Scientist: The target is a YokE-like PH domain-containing protein from the TACK group: MSILKKGIPCESSLVLEDFLFPNETVKYQSANKINYLGEKFYFYITNQRILVYRSKGKFLKKDRIITEKLEDIKSLNYNEKGVMRKKALLSIQTESKRMFFEGKIPDIKAIWQELQKYTKKKGKKQC

The starting binder is a nanobody, numbered sequentially along its chain: QVQLQESGGGLVQAGGSLRLSCAASGSTTIPSQMDWDRQAPGKQRELVATILLGGFIFYADSVKGRFTISRDNAKNTVYLQMNSLKPEDTAVYYCNAEDFKHSNGVGRYWGQGTQVTVSS

This is the structural model for those sequences.
């Protein structure tokens, strides 16, 4: 039994519950949206998966969600770039995907730090 | 759905240079993630370089400082400039991209590959 509404004070949390497994609980939501494949998403970590979620709107007729099991993550890499307008990149390699998440340093670093709690044997920092 | 077409492969002596091109078609915009992979005979395919729309670029350690990935959005084309080529760079080079499917999900789209052969 999962009670997600109490742990997630975010407007998208109510719709997100439709995509969760019965015993799946959200442990983390990114404070801001981050870029994935040219679109903006919230990044969630549950006890089982990462969820990359964008709600439907004017130009997207249905919700878009990309998920990967925590156990399928093969590697995590964090990179920073830029001088004046620094940006960060989180690279997640799984069995099936090469995922690159871009955003402001605070947003991406927070995701990377939190995700390491659930994949600590696989995380590493690269410059 | 995007279609990718590579060009620019060939035979070159060690120390030489080649420029590979990957033209994207079948979409009104170039994919936001474009990769070059390579596969040498008897080896697994490996990522060589990635370019993202947001300006991030990644290189495999084996090619850093020698290869440069770039994109020309007006031509929907991604390039791989390969300098100081070595015999171990001999491989089939594949352009590929990840993008959203019309259904929900992500797909990876591959070109046919172009042979690069570096002779000693």
């Amino acid at each position: 039994m999962s009670i997600l509404k109490k742990g997630i004070p975010c407007e998208s949390s109510l719709v997100l519950e439709d995509f969760l497994f019965p015993n799946e609980t959200v442990k983390y939501q990114s404070a801001n949206k981050i870029n994935y494949l040219g679109e903006k998403f919230y990044f969630y970590i549950t006890n089982q998966r990462i969820l990359v979620y964008r709600s439907k709107g004017k130009f997207l007729k249905k919700d878009r969600i990309i998920t990967e099991k925590l156990e399928d993550i093969k590697s995590l890499n964090y990179n920073e770039k830029g001088v004046m307008r620094k940006k960060a990149l989180l690279s997640i390699q799984t069995e099936s995907k090469r995922m690159f998440f871009e955003g402001k340093i605070p947003d991406i670093k927070a995701i990377w730090q939190e995700l390491q709690k659930y994949t600590k044997k696989k995380g590493k920092k690269q410059c | 759905q995007v279609q990718l077409q590579e060009s620019g492969g060939g035979l070159v002596q060690a120390g030489g240079s080649l420029r590979l091109s990957c033209a994207a078609s079948g979409s009104t915009t170039i994919p936001s993630q474009m990769d070059w992979d390579r596969q040498a005979p008897g080896k697994q395919r490996e990522l060589v370089a990635t370019i993202l729309l947001g300006g991030f670029i990644f290189y495999a350690d084996s090619v850093k400082g020698r290869f440069t990935i770039s994109r020309d959005n007006a031509k929907n084309t991604v390039y791989l400039q390969m300098n100081s080529l070595k015999p171990e760079d001999t491989a089939v080079y594949y352009c590929n991209a990840e993008d959203f499917k019309h259904s929900n999900g992500v797909g990876r789209y591959w070109g046919q590959g172009t042979q690069v052969t570096v002779s000693s």

How does it sit?

Colleague: Every structure and binding effect here is computed, not measured. The binder's CDR2 lies against a sheet carrying the target's L89, F100 and E102, while CDR3 reaches the target's L37, F41 and R64. The binder's D35 and D37 form salt bridges with the target's R98. Both chains have an F100, so I'll say whose I mean.

Scientist: What is the expected binding outcome of E98->Q in CDR3?

Colleague: Probably unchanged binding. The glutamate hydrogen-bonds to the backbone of the target's R98, whereas glutamine rests against the target's L37. That bond and the charge seem dispensable, and the baseline stays.

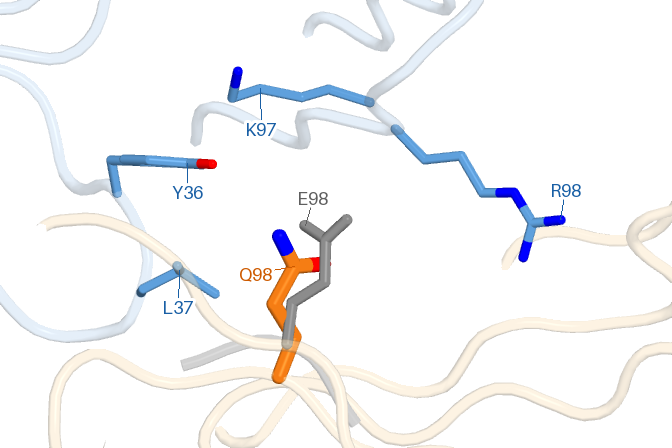
The binder's E98->Q near the target's L37 and R98, with the old side chain gray, the new one orange and target residues blue. These views use one predicted model apiece and draw its polar contacts as dashes; a bond that most other predictions lack is treated as absent in the text.

Scientist: If we swap in Q33->W, D99->H, F100->Q and R108->W, does the binder hold on any differently?

Colleague: Yes, it is predicted to lose much of its hold. The mutant has no reliable pose, so its contacts are unknown. The binder's F100 normally sits among the target's Y36, L37, E39, F41 and R64. Polar glutamine may suit that partly greasy patch poorly, but any of the substitutions could be responsible.

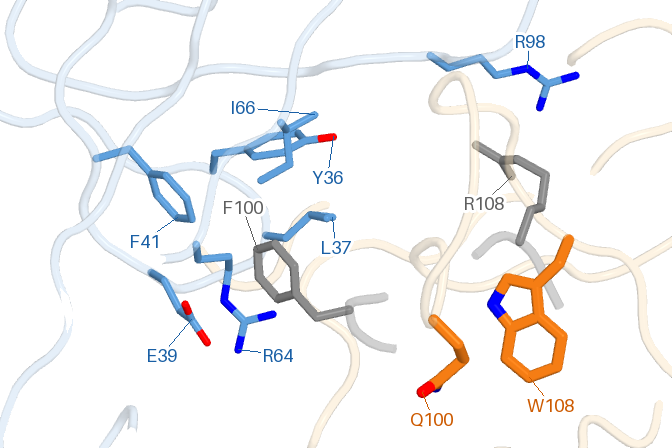
The binder's F100->Q and R108->W, laid onto the baseline pose, with the target's L37, F41, R64 and R98.

Scientist: What would you expect T50->P, L52->F and F56->L, all in CDR2, to do to binding strength?

Colleague: Probably weaken it greatly. Proline gives up threonine's contact with the target's F100 and could distort the binder's strand. F52 adds the target's L89, but the smaller L56 lets go of the target's K81, A88 and L89. I can't divide the blame.

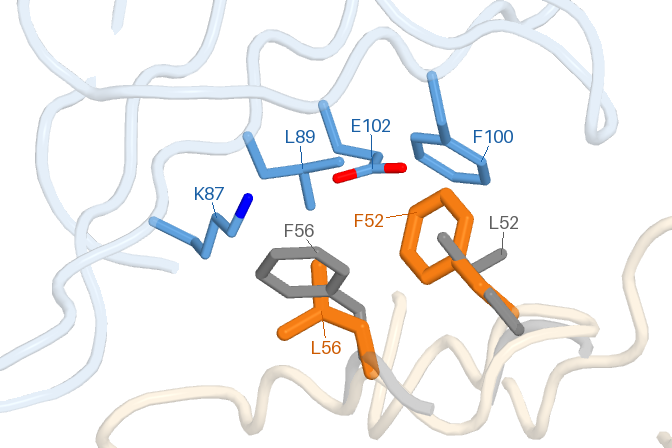
The binder's F56->L and L52->F, with the old binder laid onto the new pose, beside the target's K87, L89, F100 and E102.

Scientist: Could S32->Q, F56->M, H102->P and G107->A give a tighter hold?

Colleague: Yes, the prediction is a tighter hold, and this becomes the baseline. In CDR1, serine bonds to the backbone of the target's L37; the longer glutamine bonds to that of G38 and leans on both residues. Flexible methionine keeps phenylalanine's contacts along the target's K81, K87, A88, L89 and E102. P102 and A107 make no lasting contact, though they might stiffen CDR3. No single substitution can take the credit.

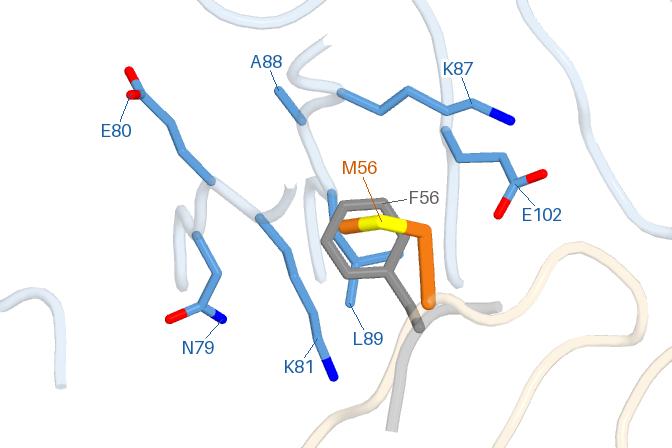
The binder's F56->M beside the target's K81, K87, A88, L89 and E102.

Scientist: Would D35->R, G54->Y, N104->R and G105->S hurt the grip?

Colleague: Yes, predicted binding is far weaker, with no dependable pose. D35->R puts a positive charge where the binder pairs with the target's R98, and N104->R puts another beside the target's R64. Repulsion is plausible, though the other substitutions may contribute.

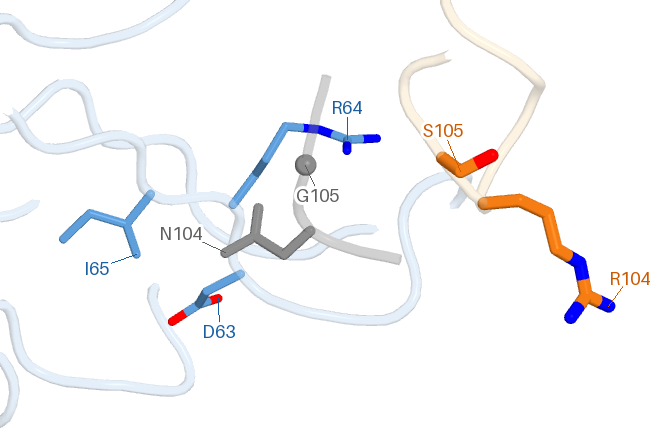
The binder's N104->R and G105->S, laid onto the baseline pose, near the target's D63, R64 and I65.

Scientist: What outcome do you expect from L52->F alone?

Colleague: Probably much diminished binding. Leucine fits against the target's F100 and E102; phenylalanine keeps F100 but trades E102 for L89. Farther away, the binder's Q32 loses its bond to the target's G38, although other backbone bonds appear. I infer that the ring is too bulky and shifts the binder.

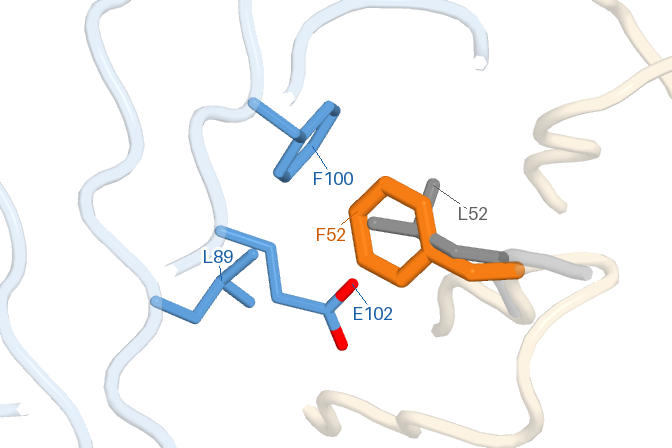
The binder's L52->F with the target's L89, F100 and E102.

Scientist: With L52->Y, G54->R and F100->W, does the binder hold on any differently?

Colleague: Yes, its predicted hold is far poorer, and no convincing pose emerges. Another ring at 52 fits the crowding idea, but the arginine, or the larger tryptophan facing the target's L37 and F41, could also interfere.

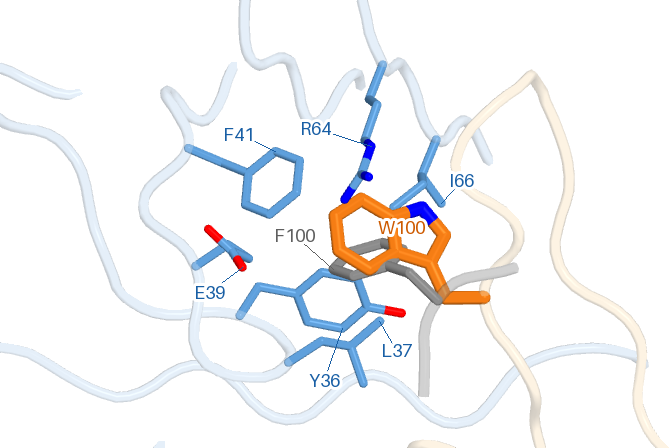
The binder's F100->W among the target's Y36, L37, E39, F41, R64 and I66.

Scientist: What should F58->Y, E98->F, F100->L and N104->L do to binding strength?

Colleague: Probably very little, so the baseline stays. Y58 adds a hydrogen bond to the target's Q93, and F98 lies against the target's R98 instead of L37. L100 keeps the target's L37, E39, F41 and R64 but misses Y36 and I66, while L104 loses asparagine's bond to the target's I65 backbone. Gains and losses may cancel.

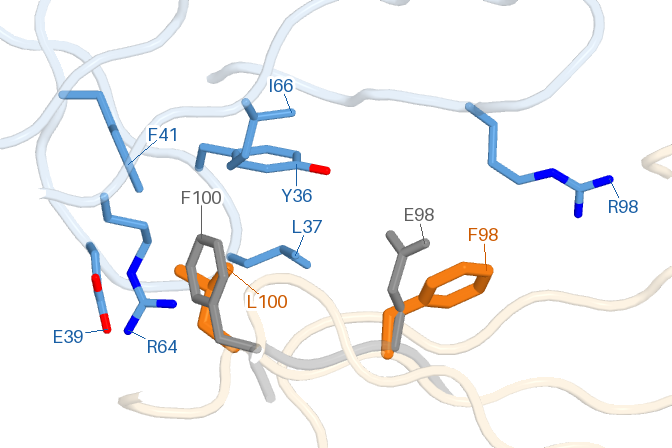
The binder's F100->L and E98->F with the target's L37, F41, R64 and R98.

Scientist: Could D35->E, E98->Y, F100->Y and R108->D tighten the hold?

Colleague: No, the computed hold is far looser. E35 keeps the salt bridge to the target's R98, and D108 removes a like charge near it, but also loses arginine's packing there. Y98 only grazes the target, and Y100 misses the target's Y36 and I66, as leucine does. These contacts don't explain so large a drop.

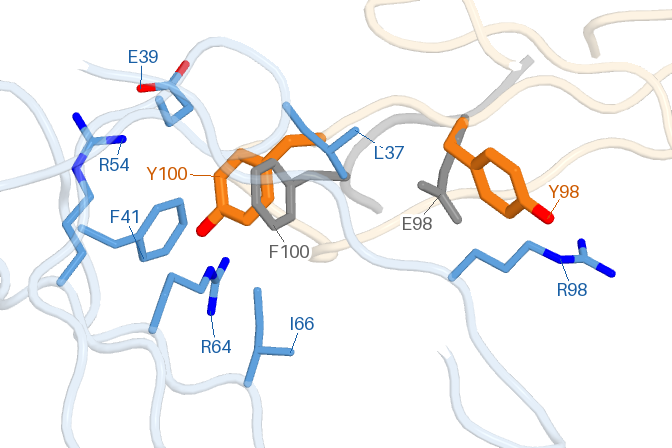
The binder's F100->Y and E98->Y with the target's L37, F41, R64 and R98.

Scientist: Would I57->W, F58->W and F100->L hurt the grip?

Colleague: No, they are predicted to improve it, and all carry forward into the baseline. In CDR2, I57 hardly reaches the target, whereas W57 lies against the target's K81 and bonds to it through the binder's backbone. W58 keeps the target's F100 and exchanges N77 and S91 for Q93. L100 again holds the middle of its patch, while M56 slips off the target's K87 and A88. Broad rings may suit those long side chains on the sheet, but their effect isn't isolated.

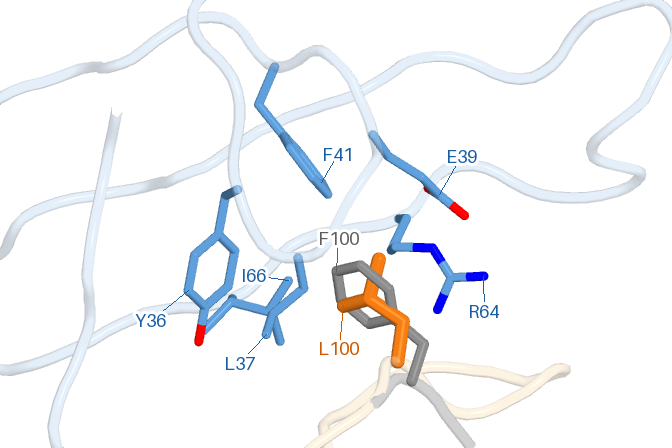
The binder's F100->L among the target's Y36, L37, E39, F41, R64 and I66.

Scientist: What is the expected outcome of T50->A?

Colleague: Probably unchanged binding, and the baseline keeps threonine. Both side chains touch the target's F100, so a small one seems sufficient and the hydroxyl unnecessary.

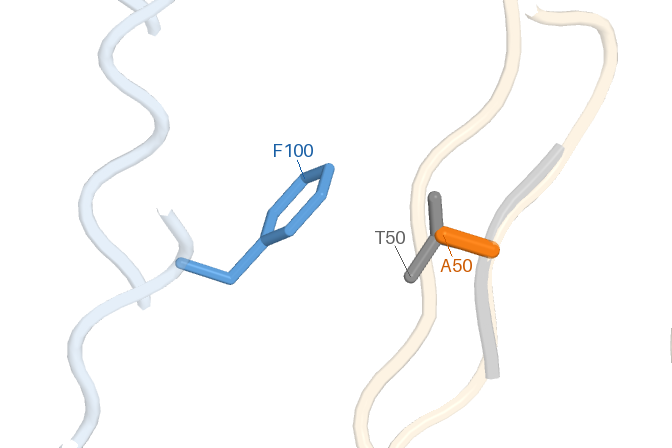
The binder's T50->A beside the target's F100.

Scientist: If we swap in Q33->I in CDR1, does the hold change?

Colleague: Yes, it is predicted to weaken. Isoleucine touches the target's L37 and F100 just as glutamine does. The binder's M56 regains the target's K87 and A88, but W57 loses its backbone bond to K81. The branched side chain may nudge the binder, though the local contacts show no clear cause.

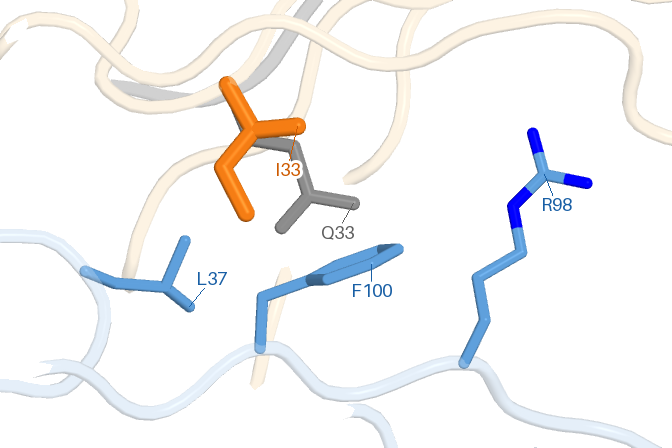
The binder's Q33->I with the target's L37, R98 and F100.

Scientist: What would you expect from G54->S in CDR2?

Colleague: Probably stronger binding, and it joins the baseline. Glycine makes no stable contact, while serine hydrogen-bonds to the target's E102. The binder's Q33 also gains a bond to the target's R98 backbone. A small hydroxyl donor seems well matched to that carboxylate.

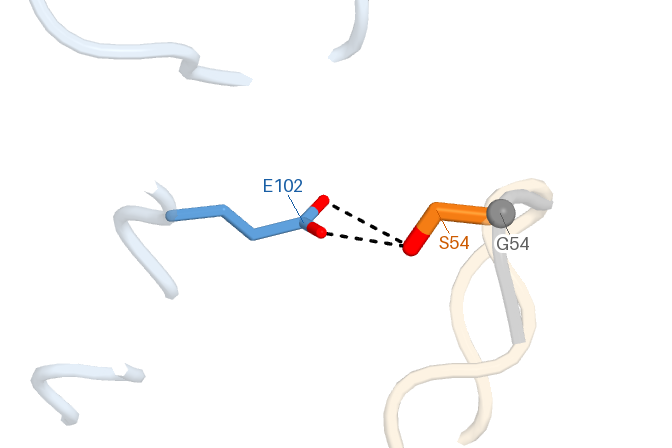
The binder's G54->S beside the target's E102.

Scientist: Could N104->G give a tighter hold?

Colleague: No, the predicted hold stays similar, so asparagine remains. Glycine drops the bond to the target's I65 backbone and only brushes R64. The binder's S103 also loses its backbone bond to R64, and its D61 loses a salt bridge to the target's K124. These peripheral links apparently add little.

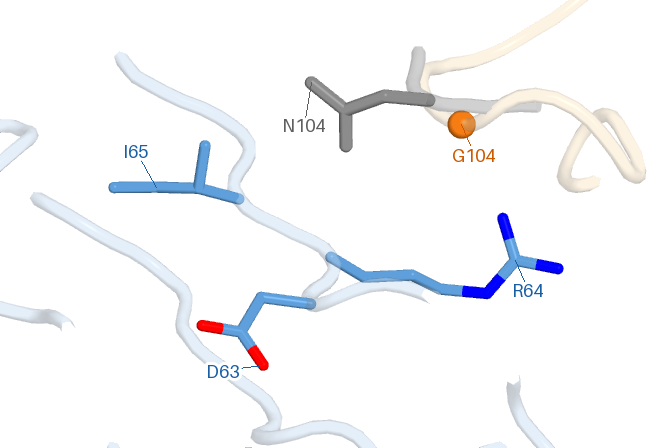
The binder's N104->G near the target's D63, R64 and I65.

Scientist: Would D35->E, L52->Y, L100->M and P102->N hurt the grip?

Colleague: Yes, predicted binding falls sharply, and the pose is too uncertain to read. Tyrosine again replaces the leucine facing the target's F100 and E102, making it a suspect. The longer acid at 35 or the CDR3 substitutions could matter too.

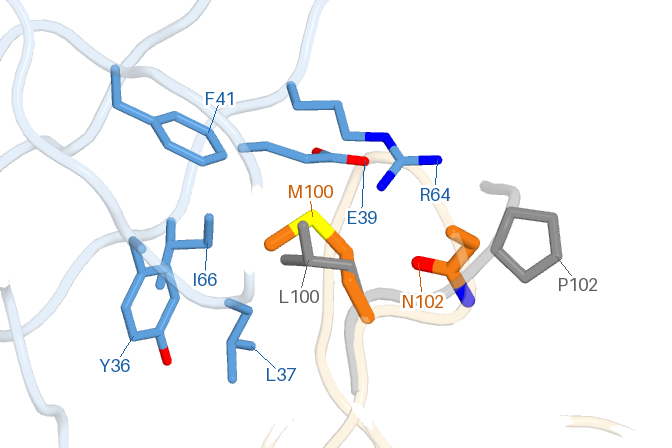
The binder's L100->M and P102->N with the target's L37, E39, F41 and R64.

Scientist: Which design comes out best overall?

Colleague: The baseline after G54->S: QVQLQESGGGLVQAGGSLRLSCAASGSTTIPQQMDWDRQAPGKQRELVATILLSGMWWYADSVKGRFTISRDNAKNTVYLQMNSLKPEDTAVYYCNAEDLKPSNGVARYWGQGTQVTVSS

It also carries S32->Q, F56->M, I57->W, F58->W, F100->L, H102->P and G107->A. Its interface is modelled with confidence, and its predicted binding is far better than the starting design's.

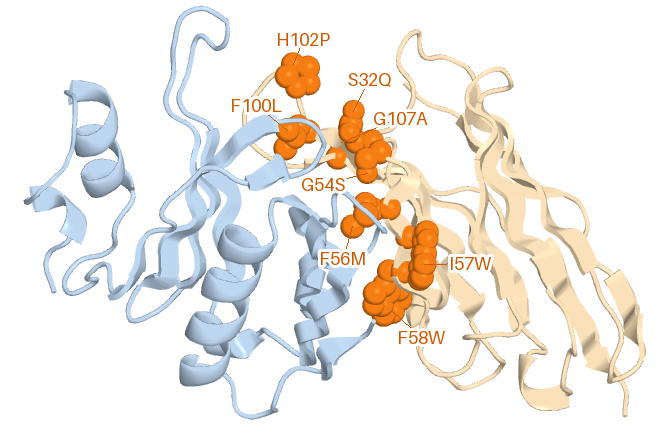
The whole final complex, with the target pale blue, the binder pale orange and side chains that differ from the start as orange spheres.

Scientist: So what does this target want from a binder?

Colleague: The predictions favor a close fit around the target's F100 and E102: a small residue at binder position 50, leucine at 52 and serine at 54. They favor glutamine over isoleucine at 33. As parts of combinations, they also favor glutamine at 32 by the target's G38, methionine at 56 and tryptophans at 57 and 58 along the sheet, and leucine at 100 against the target's L37 and F41. The binder's D35 and D37 pair with the target's R98 and look worth keeping, while binder positions 98 and 104 seem more forgiving.

Above all, the predictions argue against a ring at 52. With less certainty, since these appear only in combinations, they disfavor proline at 50, large residues at 54, either arginine or glutamate at 35, and polar or larger side chains at 100.